User: The target is a DsrE/DsrF-like family protein from Bacteroidota, and the binder is an antibody Fv. Where do they meet?

Target sequence: MKTILSTLILSFVLMSANAQKSASSMATKNENPAAYNYVVMTKKVDQLYPILLAAAHLAKEDKKQFGQFEVIICGKDIGEMTDEQKMEKHLKEAEMLGVNILACGFSLKKFDVNPEKIPGNVKIVENGILHNMELQKKGYLSLEL

Starting heavy and light chains: VH: QVQLQESGPGLVKPSETLSLTCTVSGFNVGWNHLHWVRQAPGKGLEWLGVIRNDGTTTYNTPFTSRLTISVDTSKNQFSLKLSSVTAADTAVYYCARRSLSTLQHWGQGTLVTVSS VL: EIVLTQSPDFQSVTPKEKVTITCRASQSVSTDLHWYQQKPDQSPKLLIKHASTLMSGIPSRFSGSGSGTDFTLTINSLEAEDAATYYCQQNYSSLWTFGQGTKLEIK

Predicted complex (target, then binder):
């Protein structure tokens, strides 16, 4: 095995992460290319509680290497996200942790959920499955519940 | 801690463009719906418009031809430009963030006087 | 445009009395009607959302009721610190509007 070639590949990967200009031009807050980035996909809004507990632990464990943490909600129970009393505590905790919560647009359409009733600090992505796969291509550690 | 702070010139001449910036902390402007509200001295609150987390805008009807709301994600700021101002545009200008469905976080406001 | 009309415009009130402020919408806003308090030289503060949901940290002497076109903010046993201007606001429409305000003063 060529140790010099492995060193150059690792250096190139780090340079590639920094030189991902299309991605870095839109997201500048994570300047550490060795950061751990996470995505969790769930069909259960109630899973936000244990997901945010995990995010809190990882943030403490990873310290400066704690990168992006995204939670994608899809599925038939997505309408529960319109319950402001339920969502308020989750969104407050997510904000404190820097966790981003997303709603799947296809699920909102399929289950007749009014997107205007989704909390203003939740982003809607058209296809949550595709978004998850695109993040995995960027090296996100992925979990589906 | 969520915070918003308005900044810009306190005095603007008639016919010129009023330009304000809202600097925020504790949240990302690109993930939020962001509003401008104003209050003329001794008068009530007047909603000006919103820029949504998808970049779309809605402006109150009297302002559709004069108002521009925009975001700068790299600086974590959003802004207001109001063209062709008159003395009627003298007001305290507030930036505010929608939390859930309502305006729960407001800047402290900045007075803009339109005078020659 | 949905016009919100508050009543009264101004009221001078003795402490401990009950105060009622009304807001009438020019068309139904369902329960998408919210109440703000603004003290002199301060930013507005959300008191009640969705007609009747009291915000955390707001004293229980405040309550709201109504749906459709007729809404009421009630202050039971007014306190001196409640001297302020009160606004209703609707976001049923994408064009948000505020009422003209109700100023409360303490006698």
């Amino acid at each position: 095995m060529k140790t010099i070639l492995s060193t150059l590949i690792l250096s190139f990967v780090l340079m590639s992460a920094n030189a991902q200009k299309s991605a870095s031009s839109m997201a500048t807050k994570n300047e550490n290319p060795a950061a751990y980035n996470y995505v969790v996909m769930t069909k259960k809004v109630d899973q936000l509680y244990p997901i945010l507990l995990a995010a809190a632990h990882l943030a403490k464990e990873d310290k400066k290497q704690f990168g992006q943490f995204e939670v994608i909600i899809c599925g038939k129970d997505i309408g529960e996200m319109t319950d402001e009393q339920k969502m308020e505590k989750h969104l407050k905790e997510a904000e404190m942790l820097g966790v981003n919560i997303l709603a799947c647009g296809f699920s909102l359409k399929k289950f007749d959920v009014n997107p205007e009733k989704i909390p203003g600090n939740v982003k809607i992505v058209e296809n949550g499955i595709l978004h998850n796969m695109e993040l995995q291509k960027k090296g996100y550690l992925s979990l589906e519940l | 801690q969520v915070q918003l702070q308005e900044s810009g010139p306190g005095l603007v001449k008639p016919s010129e463009t009023l330009s304000l910036t809202c600097t925020v902390s504790g949240f990302n402007v690109g993930w939020n719906h962001l509003h401008w509200v104003r209050q003329a001295p001794g008068k009530g609150l007047e909603w000006l418009g919103v820029i949504r987390n998808d970049g779309t805008t809605t402006y109150n009807t009297p302002f559709t031809s004069r108002l521009t709301i925009s975001v700068d994600t790299s600086k974590n700021q959003f802004s207001l430009k109001l063209s062709s101002v008159t003395a009627a545009d003298t007001a305290v200008y507030y930036c505010a963030r929608r939390s859930l469905s309502t305006l729960q976080h407001w800047g402290q406001g900045t007075l803009v006087t339109v005078s020659s | 445009e949905i016009v919100l009309t508050q009543s009264p415009d101004f009221q001078s009130v003795t402490p401990k009395e009950k105060v009622t402020i009304t807001c009438r919408a020019s068309q139904s806003v369902s329960t998408d009607l919210h109440w703000y308090q603004q003290k002199p030289d301060q930013s507005p503060k959300l008191l009640i959302k969705h007609a009747s949901t009291l915000m955390s940290g707001i004293p229980s002497r405040f309550s709201g009721s109504g749906s459709g076109t007729d809404f009421t903010l009630t202050i039971n046993s007014l306190e001196a610190e409640d001297a302020a201007t009160y606004y209703c606001q609707q976001n049923y429409s994408s064009l948000w509007t505020f009422g003209q305000g109700t100023k409360l003063e303490i006698k």

Expert: The site spans the target's loop from Ile118 to Val122, strand residues including Asn100, Leu102 and Lys123, and helices bearing Glu84, Glu88 and Glu95. Numbering is sequential along each chain, not by an antibody scheme. Every structure and effect on binding here is computed, not measured.

User: Call the best design so far the baseline, and build each variant on it. What does heavy Trp31Asp do?

Expert: It is predicted to bind much worse. The tryptophan, in CDR-H1, lies against target Asn100, Leu102 and Lys123. No reliable pose emerges with aspartate, but a short, charged side chain is plausibly a poor substitute for that broad ring.

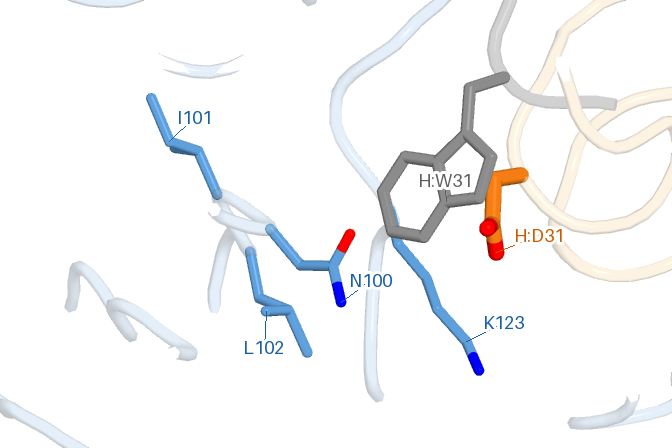
Heavy Trp31Asp, with the old side chain gray, the new one orange, and target Asn100, Leu102 and Lys123 blue. Dashes in these pictures mark polar contacts in a single prediction; the discussion ignores those that don't recur across predictions.

User: And heavy Trp31Gln?

Expert: This too is predicted to bind much worse, and its placement is uncertain. Glutamine is neutral, which suggests that losing the ring matters regardless of charge.

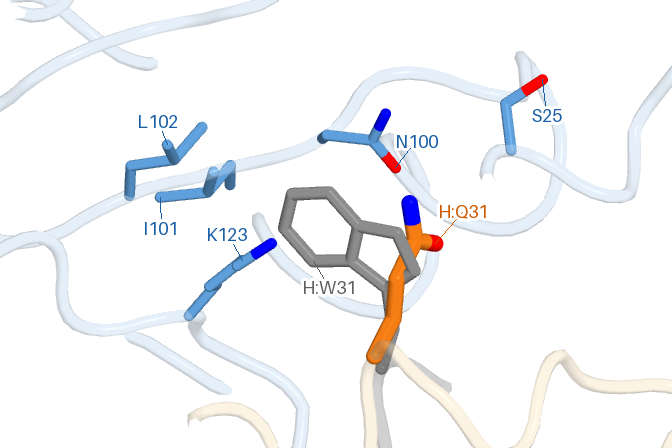
Heavy Trp31Gln beside target Asn100, Leu102 and Lys123.

User: What about light His50Lys?

Expert: Predicted binding is about the same, so the baseline stays. The CDR-L2 histidine touches and hydrogen-bonds to target Glu84, whereas lysine sits near the like-charged target Lys117. Attraction to nearby acids might offset those costs.

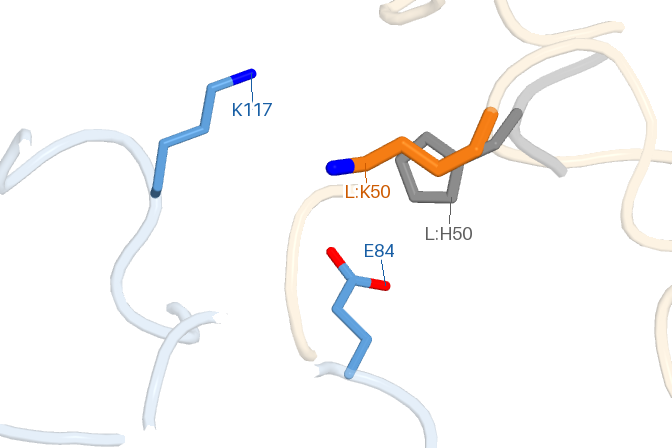
Light His50Lys with target Glu84 and Lys117.

User: How does heavy Trp31Glu fare with heavy Leu100Lys?

Expert: The pair is predicted to bind much worse. Besides the tryptophan, it replaces a CDR-H3 leucine that nestles against target Glu84, Glu88 and Pro119 and shares a backbone hydrogen bond with target Gly120. There is no dependable pose, and the two effects cannot be separated.

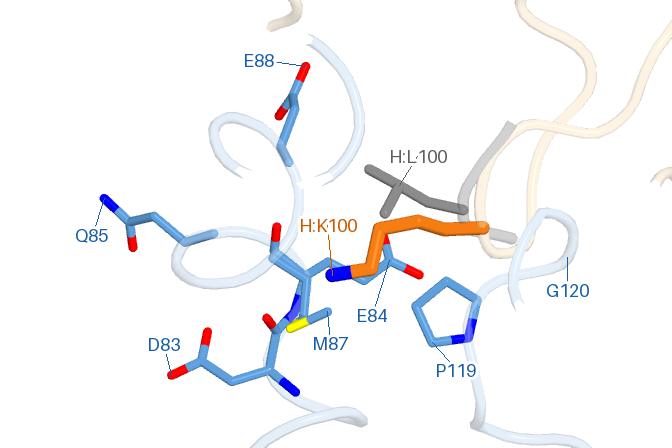
Heavy Leu100Lys, overlaid on the baseline pose, near target Glu84, Glu88, Pro119 and Gly120.

User: What happens with light Lys49His?

Expert: Predicted binding hardly changes, and the mutation is not kept. This framework lysine forms salt bridges with target Glu84 and Glu88. Histidine only grazes Glu84, and light His50 loses its hold on that residue too. The contacts don't explain why this costs so little.

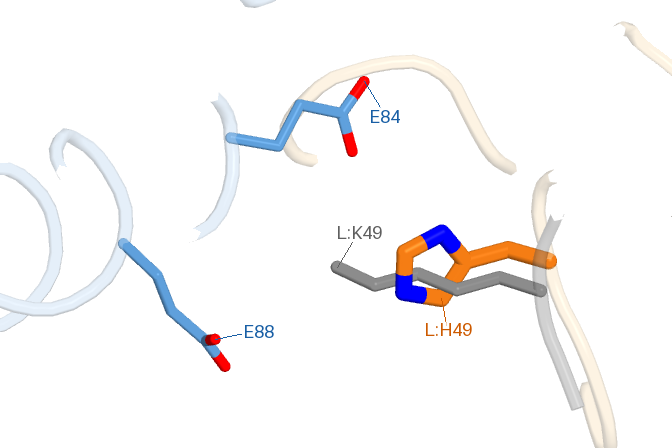
Light Lys49His beside target Glu84 and Glu88.

User: And heavy Asn53Tyr?

Expert: That variant is predicted to bind worse. The CDR-H2 asparagine hydrogen-bonds to the backbone of target Gly120 and Val122. Tyrosine instead rests on target Lys123 and Ile124, and that packing apparently doesn't repay the lost bonds.

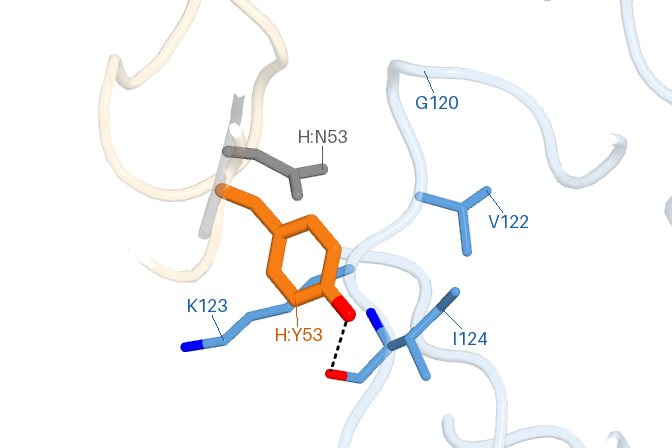
Heavy Asn53Tyr with target Gly120, Val122, Lys123 and Ile124.

User: What about heavy Asn28Lys plus heavy Leu100His?

Expert: Together they are predicted to bind much worse. Heavy position 28, in CDR-H1, makes no lasting contact either way. The histidine keeps the backbone bond to target Gly120 but trades target Glu88 for Met87, and the pose moves. A polar ring may fit poorly here, though neither mutation is tested alone.

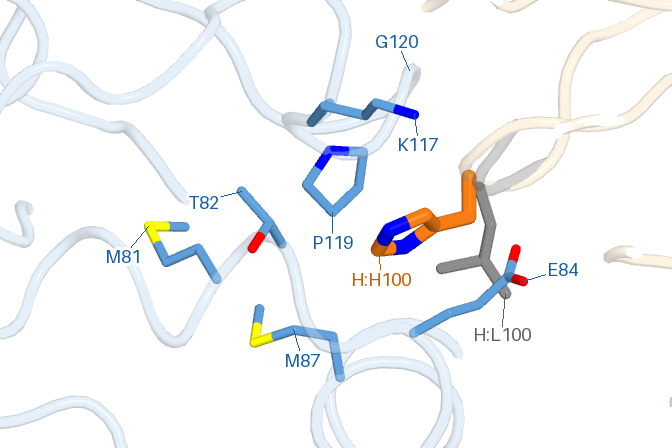
Heavy Leu100His among target Glu84, Met87, Pro119 and Gly120.

User: How about heavy Trp31Tyr with heavy Leu100Tyr?

Expert: This variant is predicted to bind worse. Heavy Tyr31 keeps the tryptophan's partners and also touches and hydrogen-bonds to target Glu70. Heavy Tyr100 leaves target Pro119 for Leu91, while its backbone gains a bond to target Asn121. Extra hydrogen bonds evidently don't guarantee a better prediction.

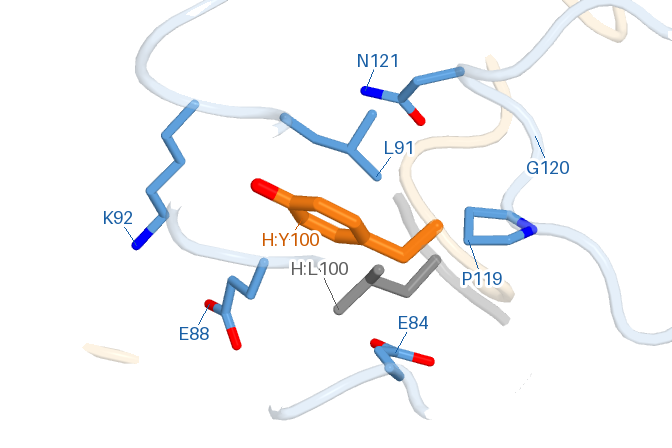
Heavy Leu100Tyr with target Glu84, Glu88, Leu91, Pro119 and Asn121.

User: And heavy Trp31Tyr alone?

Expert: It is predicted to bind better and becomes the baseline. Tyrosine preserves aromatic packing against target Asn100, Leu102 and Lys123, and its hydroxyl reaches target Glu70. The backbone of heavy Asn53 also gains a bond to target Lys123. This points to heavy Leu100Tyr as the previous variant's liability, perhaps through losing target Pro119.

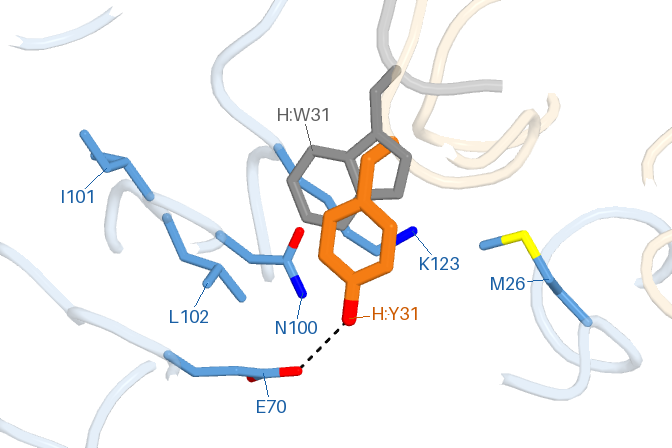
Heavy Trp31Tyr beside target Glu70, Asn100, Leu102 and Lys123.

User: What does heavy Asn32Ser do?

Expert: Predicted binding stays level, so the baseline stands. The CDR-H1 asparagine brushes target Gly120 and Asn121, and serine brushes only Gly120. The pose shifts and heavy Asn53 loses its bonds to target Gly120 and Lys123, without an evident penalty.

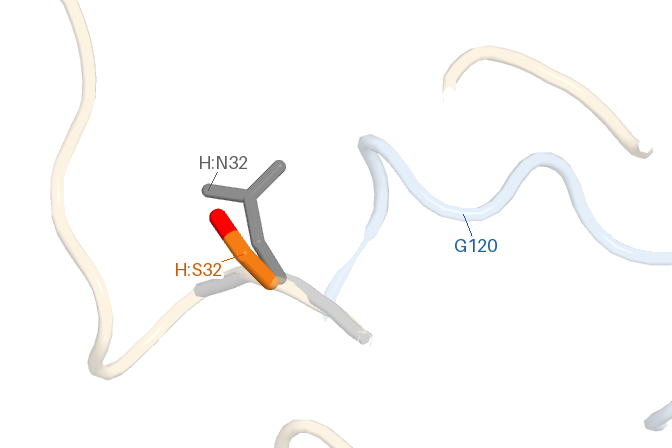
Heavy Asn32Ser near target Gly120, with the old binder overlaid on the new pose.

User: What about heavy Gly30Thr with heavy Asp54Ile?

Expert: The combination is predicted to bind worse. Heavy position 30 keeps its backbone bond to target Lys123. In CDR-H2, isoleucine meets target Ile124, where aspartate had no persistent contact. These contacts don't account for the decline, and either mutation could be responsible.

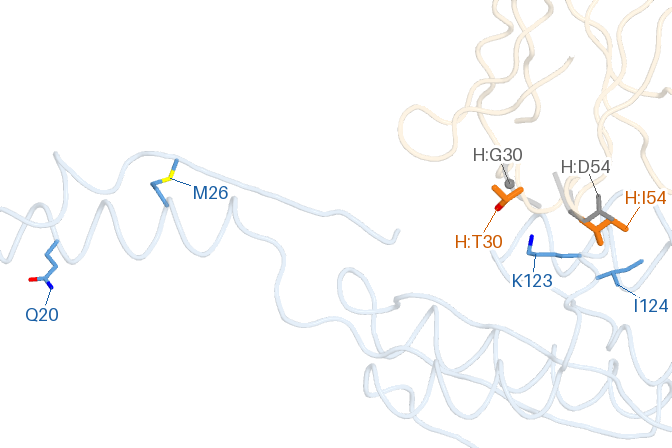
Heavy Gly30Thr and Asp54Ile with target Lys123 and Ile124.

User: And heavy Gly30Ser with heavy Gly55Glu?

Expert: The prediction is essentially unchanged, and neither is carried forward. Serine retains the bond to target Lys123, which needs only its backbone. Heavy position 55, in CDR-H2, has no stable partner before or after, and heavy Asn53 loses its bond to target Gly120.

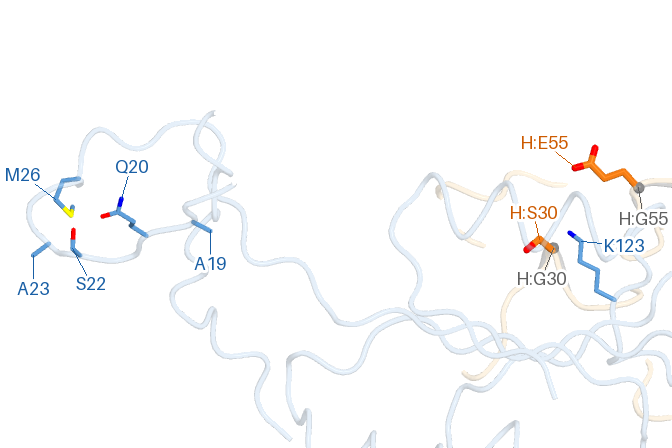
Heavy Gly30Ser and Gly55Glu with target Gln20, Met26 and Lys123.

User: How does heavy Asn53Glu fare?

Expert: It is predicted to bind about as well, and asparagine stays. Glutamate gives up the bonds to target Gly120, Val122 and Lys123, but still leans on Lys123 and bonds to the backbone of target Ile124. Keeping a link to the target backbone may be what separates it from tyrosine.

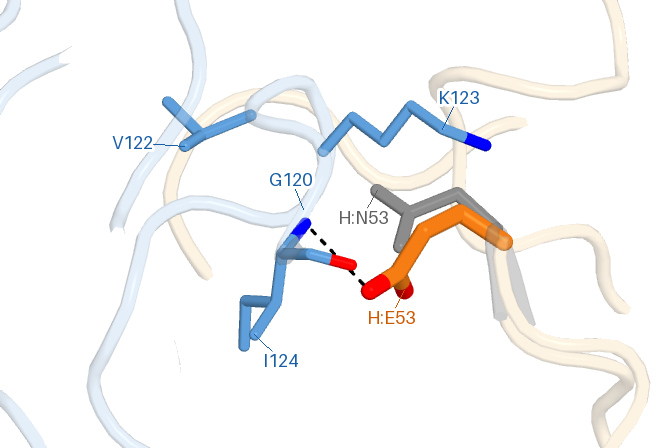
Heavy Asn53Glu beside target Gly120, Val122, Lys123 and Ile124.

User: What about light His50Tyr?

Expert: This one is predicted to bind worse. Tyrosine still touches target Glu84 but lacks histidine's hydrogen bond. Since lysine lost that bond without penalty, the larger, uncharged ring may be part of the problem.

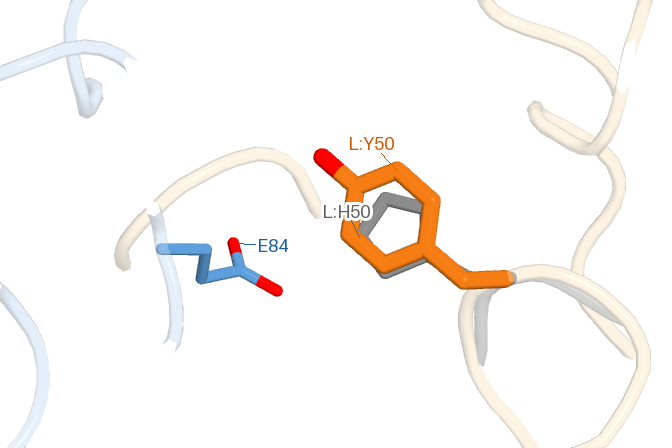
Light His50Tyr next to target Glu84.

User: And heavy Ser99Tyr?

Expert: The variant is predicted to bind better and takes over as the baseline. The CDR-H3 serine scarcely reaches target Asn121. Tyrosine lies against it and hydrogen-bonds to the backbone of target Lys92, so its length probably fills unused space. Heavy Arg98 also gains a salt bridge with target Glu116.

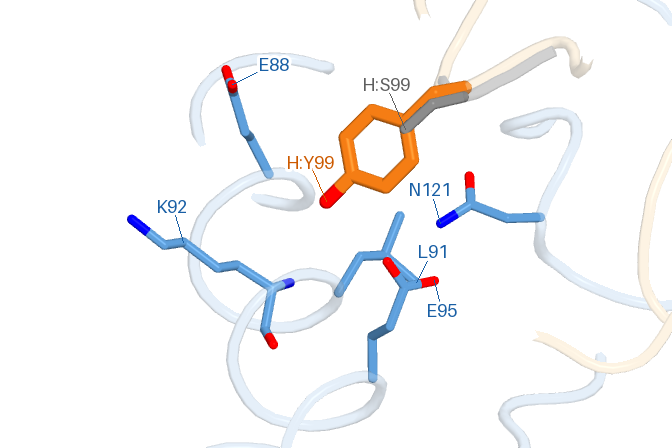
Heavy Ser99Tyr with target Lys92 and Asn121.

User: What does heavy Tyr31Arg do?

Expert: It is predicted to bind worse. Arginine forms a salt bridge with target Glu70 and a hydrogen bond to target Asn100, but abandons target Leu102 and Lys123. Backbone bonds from heavy Gly30, His33 and Asn53 disappear too. The aromatic ring likely helps seat its neighbors.

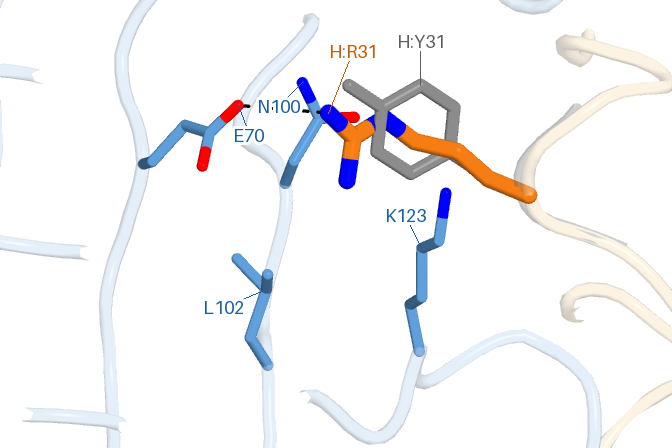
Heavy Tyr31Arg near target Glu70, Asn100, Leu102 and Lys123, with the old binder overlaid on the new pose.

User: How about heavy Asn28Pro with heavy His33Asp?

Expert: The pair is predicted to bind better, and both join the baseline. Proline lightly touches target Asn100, where asparagine had no regular contact. Aspartate, also in CDR-H1, keeps histidine's packing and backbone bond with target Gly120, while heavy Arg98 loses its bridge to target Glu116. The contacts leave the gain unexplained. Proline might stiffen the loop, but neither mutation can be credited alone.

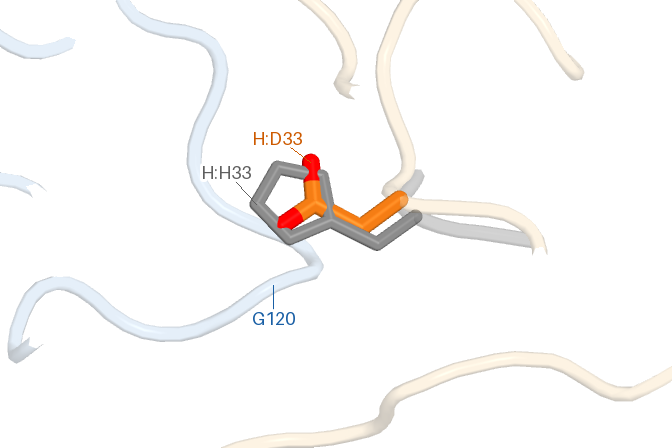
Heavy His33Asp beside target Gly120.

User: Which design ranks best overall?

Expert: The one carrying heavy Asn28Pro, Trp31Tyr, His33Asp and Ser99Tyr. It is predicted to bind much better than the start, with a confidently modelled interface.

Its sequences: VH: QVQLQESGPGLVKPSETLSLTCTVSGFPVGYNDLHWVRQAPGKGLEWLGVIRNDGTTTYNTPFTSRLTISVDTSKNQFSLKLSSVTAADTAVYYCARRYLSTLQHWGQGTLVTVSS VL: EIVLTQSPDFQSVTPKEKVTITCRASQSVSTDLHWYQQKPDQSPKLLIKHASTLMSGIPSRFSGSGSGTDFTLTINSLEAEDAATYYCQQNYSSLWTFGQGTKLEIK

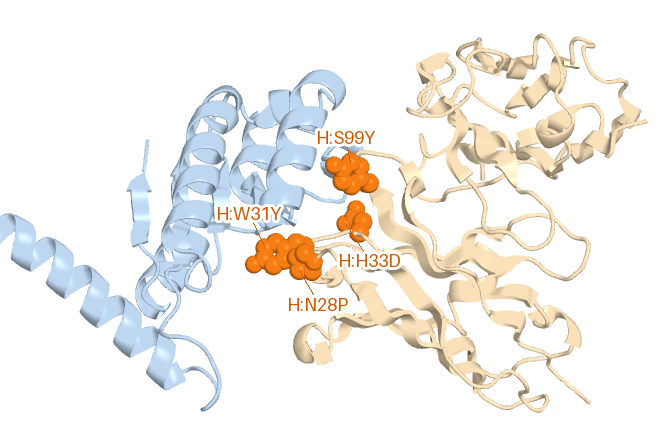
The final complex, with the target pale blue, the binder pale orange and the side chains that differ from the start as orange spheres.

User: What does this target want from a binder?

Expert: The predictions favor an aromatic ring at heavy 31, preferably tyrosine, covering target Asn100, Leu102 and Lys123 while bonding to Glu70. They also favor tyrosine at heavy 99, leucine at heavy 100 against target Pro119, and a polar side chain at heavy 53 that bonds to the target backbone. Heavy Pro28 and Asp33 are supported only as a pair.

Salt bridges surround this core: heavy Arg52 to target Glu116, heavy Arg97 to target Glu95, light Asp32 to target Lys117, and light Lys49 to target Glu84 and Glu88. Of these, only light Lys49 is varied, and it tolerates histidine.

The predictions argue against charged residues or glutamine at heavy 31, and against tyrosine at heavy 53 or light 50. They also discourage replacing heavy Leu100, though that evidence comes from paired mutations.